Researcher: The target is coenzyme PQQ synthesis protein D (PqqD) from Actinomycetes: METFLRSELELAVTEYGAVLLDLRDGQYWQLSRTAARVVQALRDGRGRDGAVADLTSHFDVAVERARQDVDTLLDELRSAGLAVR

The starting nanobody, numbered sequentially along its chain, is: DVQLVESGGGLVQPGGSLRLSCAYSGSIFFIESMDWYRQAPGKERELVAGIDSPGFDYADSTNYADSVKGRFTISRDSAKNTVYLQMNSLKPEDTAVYYCNALYLRLRGPYNYWGQGTQVTVSS

This is the structural model for those sequences.
Amino acid sequence: METFLRSELELAVTEYGAVLLDLRDGQYWQLSRTAARVVQALRDGRGRDGAVADLTSHFDVAVERARQDVDTLLDELRSAGLAVR
Amino acid sequence: DVQLVESGGGLVQPGGSLRLSCAYSGSIFFIESMDWYRQAPGKERELVAGIDSPGFDYADSTNYADSVKGRFTISRDSAKNTVYLQMNSLKPEDTAVYYCNALYLRLRGPYNYWGQGTQVTVSS
């Protein structure tokens, strides 16, 4: 089952990280710049696998480690109510 | 729980070199920056070097205290969850306990964590 971000979220990359804004209630969620790249891959429709590919292309990490780290971030997004499925 | 573990300290002669390591736990997505601080006896803890999260480009953003520029280099090995401080041309005034500090950005707020410290002693 493919993971999707909830609708009505805006992502802003900042000098010190990134912020994900919930447009329905104005809540803000902090992300590292690296985590923001995963969120952007989901927003671009490249999915979990696209996010993993981005990490393995730009970081010195094995693909299995990249998959684990992406899955951890997706779980946090789900727990916060920011992702469906 | 987050754990930061420094290692690599020791006794070295002036002009020598040491490499400190700071091993951290958790996903690379949660760390925004890592810093090395030091504290000499009777002095306040001071920033030595810092490295920020790399994002999608390969370039880390680094910064250094003026007193160590050109002699110390901070670097990251994401595969090993470790940040390094390479210390060259060591001087007696570099003698201190060196501490690793990490800023974690989690969805529920930022968290700062400190390691236990590792002693560096530079003496003839």

Modeller: All structures and binding changes here come from predictions, not measurements.

Researcher: What happens with F29Y and I31L in CDR1, plus R108W in CDR3?

Modeller: Predicted binding is reduced. Binder Phe29 originally nestles against target Thr34, Ala35, Val38, Leu55, Asp69 and Leu73, while binder Ile31 and Arg108 only graze the surface. The variant has no reliable pose. A tyrosine hydroxyl may suit that largely nonpolar pocket poorly, but the three swaps can't be separated.

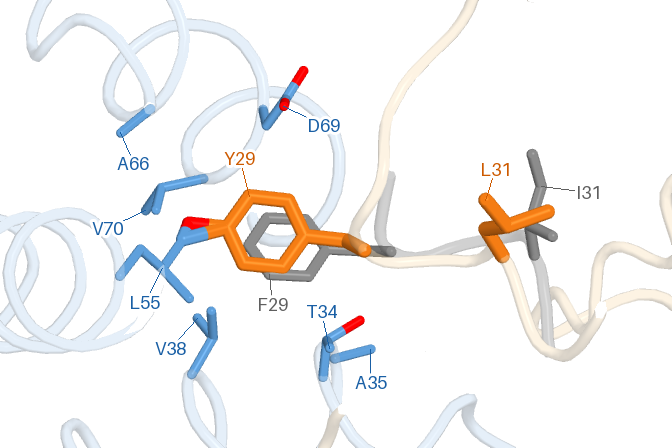
F29Y and I31L near target Thr34, Val38, Leu55 and Asp69, with old side chains gray, new ones orange and target residues blue. Each close-up shows one of several predicted models, with close polar atoms joined by dashes; the discussion ignores those that don't recur across predictions.

Researcher: And F30Y, also in CDR1?

Modeller: It is predicted to be neutral. Binder Phe30 rests on target Thr72 and Glu76, which tyrosine only brushes. That packing seems to matter little, and the start remains the running best.

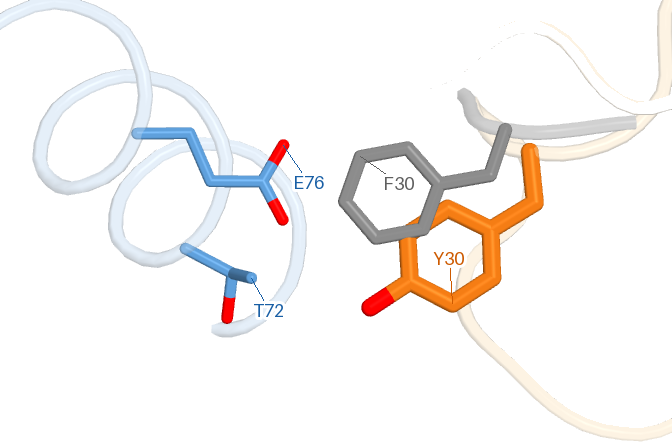
F30Y beside target Thr72 and Glu76.

Researcher: What about S27R in the same loop?

Modeller: The calculation disfavors it. Binder Ser27 sits against target Asp69. Arginine might seem a natural partner for that acid, but no dependable pose emerges, so the cause is unclear.

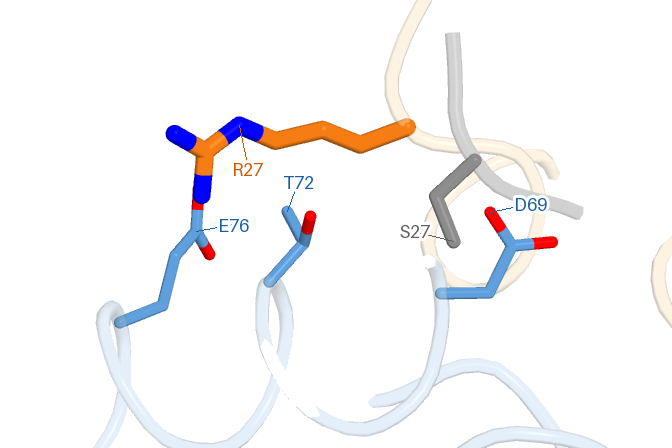
S27R laid onto the earlier pose, near target Asp69, Thr72 and Glu76.

Researcher: How does F29P fare?

Modeller: Predicted affinity falls, and the pose is uncertain. Besides filling its pocket, binder Phe29 makes a backbone hydrogen bond to target Ser32. Proline is shorter and constrains the backbone, so it could compromise both roles.

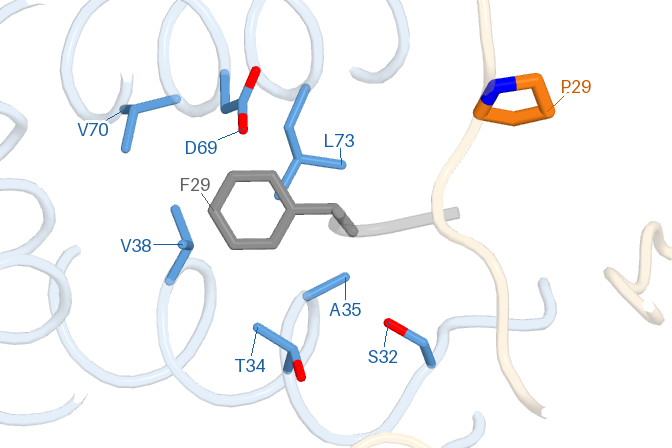
F29P laid onto the earlier pose, near target Ser32, Thr34, Val38 and Leu73.

Researcher: And F29L?

Modeller: Predicted affinity rises sharply, making this the running best. Binder Leu29 keeps the backbone bond to target Ser32 and the packing on Thr34, Val38, Leu55, Asp69 and Leu73, giving up Ala35. The contacts alone don't explain so large a gain, but a flexible, branched side chain may fit between these helices more comfortably than a flat ring.

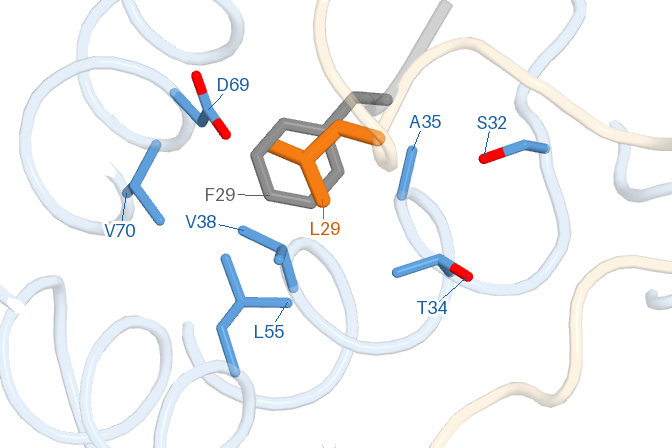
F29L among target Ser32, Thr34, Val38, Leu55 and Asp69.

Researcher: What does L105I do in CDR3?

Modeller: It is favored by the calculation and carried forward. Binder Leu105 lies on target Leu31 and Ser32, and isoleucine adds Gln30. Branching nearer the backbone may suit this strand. CDR1 also adjusts: binder Ile28 gains a backbone hydrogen bond to target Asp69, binder Ser27 loses its bond there, and binder Leu29 regains target Ala35.

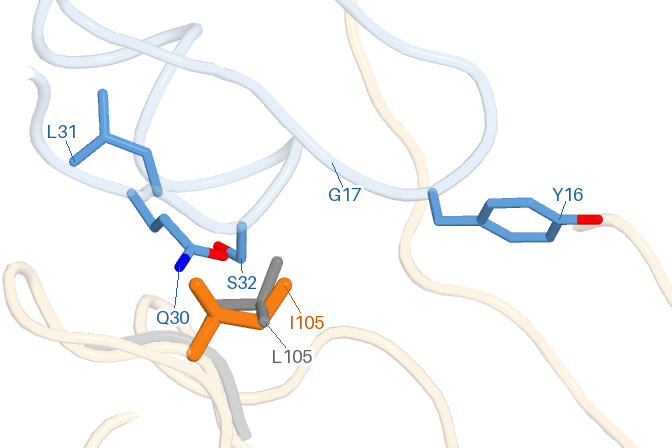
L105I beside target Gln30, Leu31 and Ser32.

Researcher: What if G55D and F56L in CDR2 come with L107M in CDR3?

Modeller: Predicted binding is improved, and all three join the running best. Binder Gly55 hardly meets the target, whereas Asp55 forms a salt bridge with target Arg37. Binder Phe56 packs against that arginine; Leu56 also reaches target Asp54, His58 and Phe59, with a backbone hydrogen bond to His58. Binder Tyr58 and Asp60 gain bonds to that histidine too. Binder Met107 retains leucine's packing on target Trp29, Glu76 and Leu77, but loses Leu31 and a backbone bond to Gln30. The richer CDR2 contacts may explain the gain, though this variant can't credit any one swap.

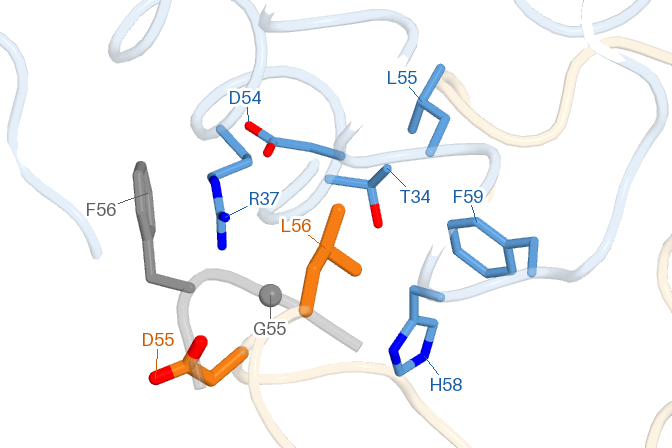
F56L and G55D near target Arg37, Asp54, His58 and Phe59, with the old binder laid onto the new pose.

Researcher: How about E32Y in CDR1?

Modeller: It is predicted to be strongly deleterious. Binder Glu32 forms a salt bridge with target Arg33, hydrogen-bonds to its backbone and packs on target Tyr16. Tyrosine keeps only the Tyr16 contact, and binder Asp52 loses its own bridge to Arg33. That arginine appears to need acidic partners.

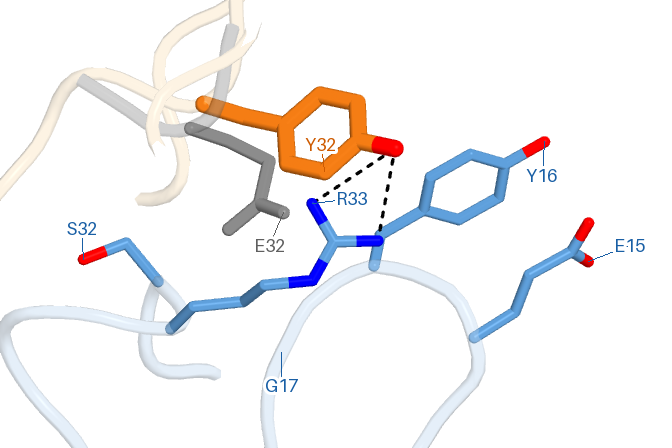
E32Y near target Tyr16, Ser32 and Arg33.

Researcher: And R106S in CDR3?

Modeller: Predicted binding is essentially unchanged, so the running best stands. Binder Arg106 has a salt bridge to target Glu76, which serine gives up. Meanwhile, binder Met107 picks up target Leu31 and binder Pro110 picks up target Gln30. Either these compensate or the bridge contributes little.

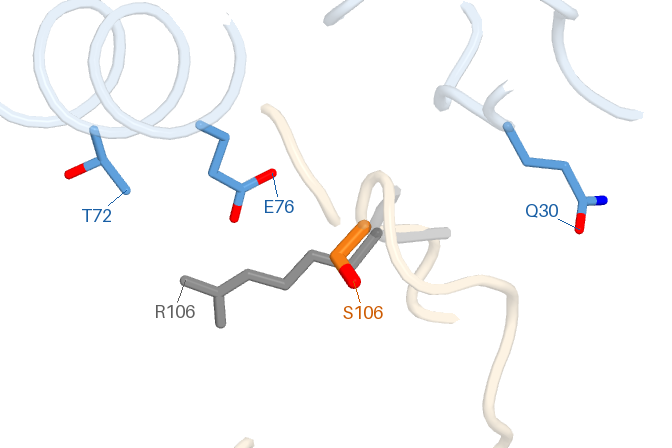
R106S near target Gln30, Thr72 and Glu76.

Researcher: What comes of I31M in CDR1?

Modeller: Predicted affinity falls steeply. Both side chains merely skim target Ser32, so the effect looks indirect. Binder Leu29 loses target Val38 and Val70 while gaining Ala35, and binder Ser27 stops packing on target Asp69. Isoleucine may brace the loop that seats Leu29.

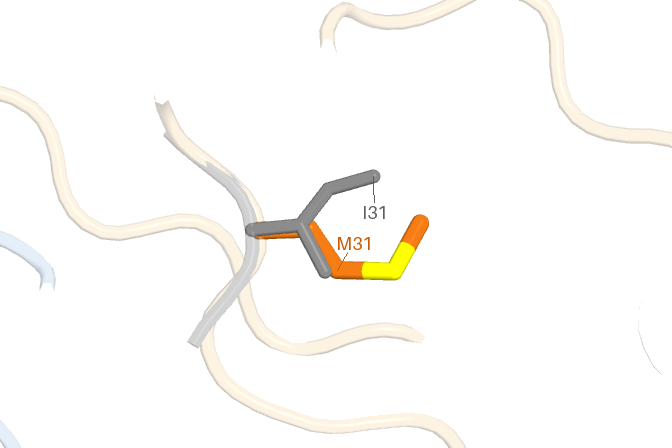
I31M, with no target residue close enough to be drawn.

Researcher: What about L56F, restoring the original CDR2 residue?

Modeller: The calculation strongly disfavors it. The ring keeps leucine's neighbors and adds target Thr34 and Leu55, but the backbone bonds from binder positions 56 and 58 to target His58 disappear. So does the bridge from binder Asp55 to target Arg37. Leucine seems to allow polar contacts that the bulkier ring disrupts.

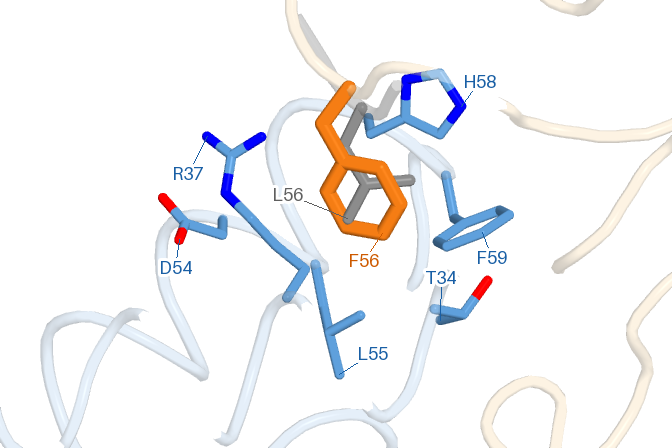
L56F among target Thr34, Arg37, Leu55, His58 and Phe59.

Researcher: And R106K in CDR3?

Modeller: This swap is predicted to be beneficial and enters the running best. Lysine preserves arginine's packing and salt bridge with target Glu76. Elsewhere, binder Phe30 shifts from target Glu76 to Leu73, and binder Leu29 and Ile105 each shed some packing. Since serine is tolerated here, charge alone is an unlikely explanation, and the contacts offer no clear alternative.

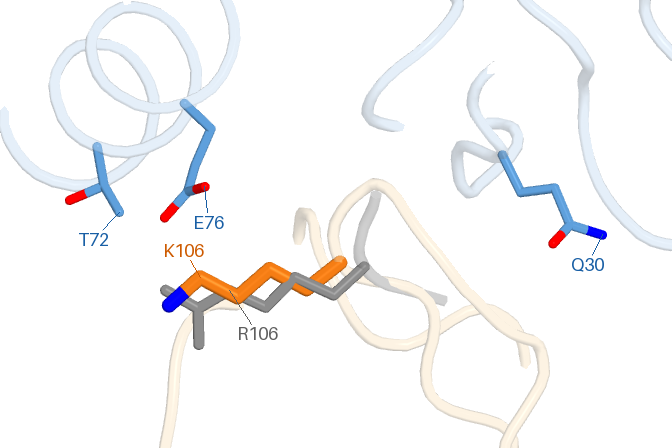
R106K near target Gln30, Thr72 and Glu76.

Researcher: How do P54S and L56I in CDR2 fare with I105G in CDR3?

Modeller: Predicted binding is greatly reduced. Binder position 54 only grazes target Arg33 either way. Ile56 trades leucine's broad packing and bond to target His58 for a backbone bond to target Arg37. Gly105, lacking a side chain, abandons target Gln30 and Leu31. Binder Glu32 also loses its hold on target Tyr16 and Arg33. Any of these losses could matter, so no single swap takes the blame.

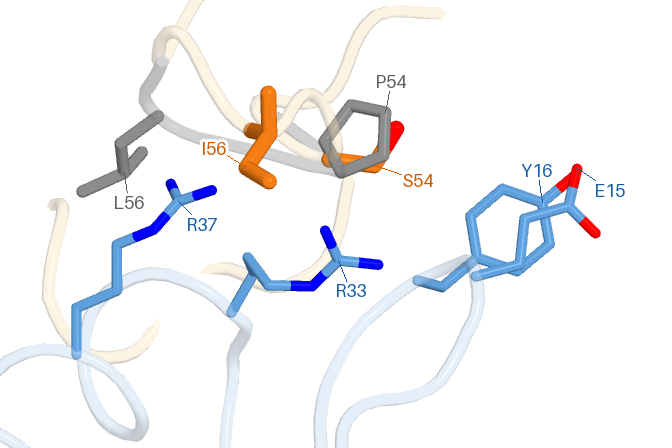
L56I and P54S near target Tyr16, Arg33 and Arg37, with the old binder laid onto the new pose.

Researcher: What does S53K do in CDR2?

Modeller: It is disfavored by the calculation. Binder Ser53 lightly touches target Arg33, Thr34, His58 and Phe59. Lysine packs on Phe59, but binder Tyr58 and Asp60 lose their bonds to target His58, and binder Asp77 ends up near the like-charged target Asp60. The longer side chain may displace the loop.

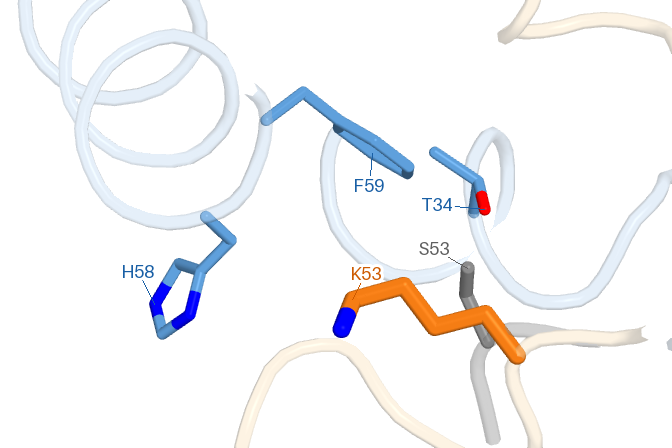
S53K near target Thr34, His58 and Phe59.

Researcher: And S53G?

Modeller: Predicted affinity falls here too. Glycine retains only a faint touch on target Arg33. The same bonds to target His58 vanish, along with binder Asp55's bridge to target Arg37. With both larger and smaller replacements disfavored, serine probably helps shape CDR2.

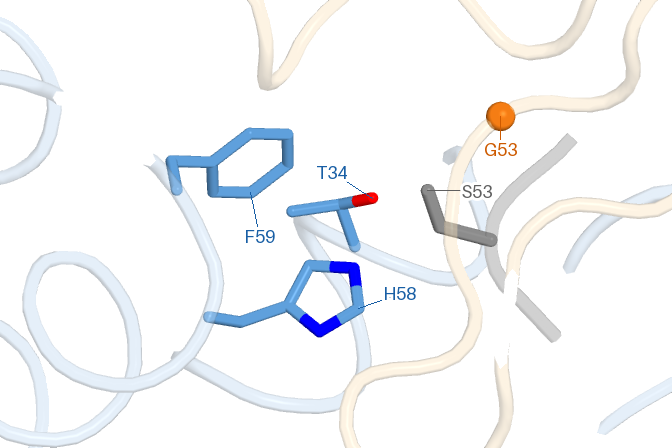
G53 replacing serine (S53G) near target Thr34, His58 and Phe59.

Researcher: What about I105Y in CDR3?

Modeller: It is predicted to be deleterious. Tyrosine keeps isoleucine's packing on target Gln30 and Leu31, adds Ser32 and hydrogen-bonds to the backbone of target Tyr16. These additions don't explain the decline, though the site may prefer a compact aliphatic group.

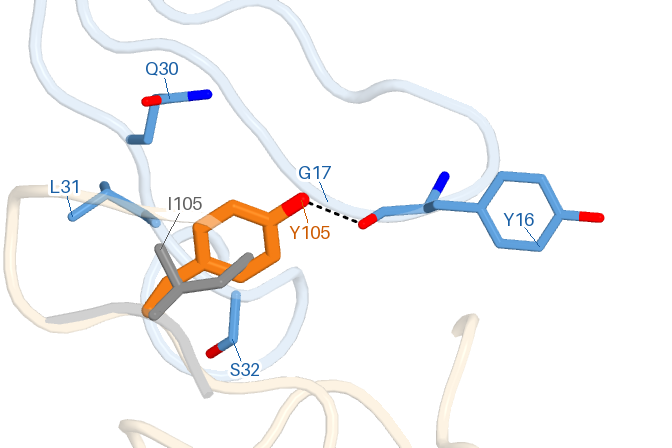
I105Y near target Tyr16, Gln30, Leu31 and Ser32.

Researcher: Which design is best overall?

Modeller: The one carrying F29L, G55D, F56L, L105I, R106K and L107M. Its predicted binding is far better than the start's, and its modelled interface is confident: DVQLVESGGGLVQPGGSLRLSCAYSGSILFIESMDWYRQAPGKERELVAGIDSPDLDYADSTNYADSVKGRFTISRDSAKNTVYLQMNSLKPEDTAVYYCNALYIKMRGPYNYWGQGTQVTVSS

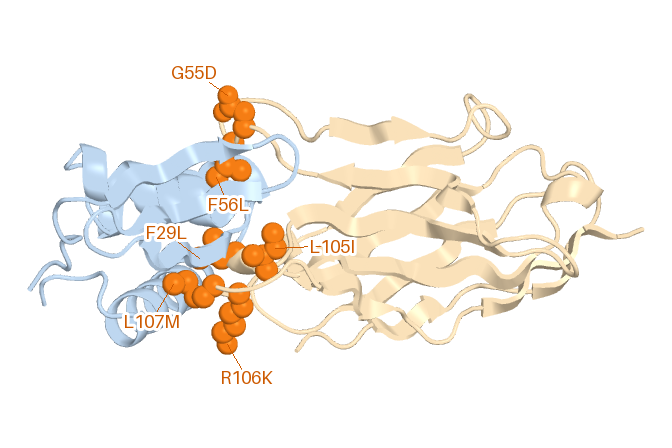
The final complex, target pale blue and binder pale orange, with side chains that differ from the start as orange spheres.

Researcher: What does this target want from a binder?

Modeller: In CDR1, the predictions favor leucine at binder position 29, in the pocket around target Val38, Leu55 and Leu73, and glutamate at 32, facing target Arg33. In CDR2, they favor leucine at 56 beside target His58 and Phe59, with Asp55 facing target Arg37. In CDR3, they favor isoleucine at 105 along target Gln30 and Leu31, and lysine at 106 near target Glu76. Binder Met107 covers target Trp29 and Leu77, though its individual benefit, like Asp55's, is untested.

They argue against aromatic side chains at binder positions 29, 32, 56 and 105, proline at 29 and arginine at 27. They also favor keeping binder Ile31 and Ser53, which scarcely touch the target but appear to position the residues that do.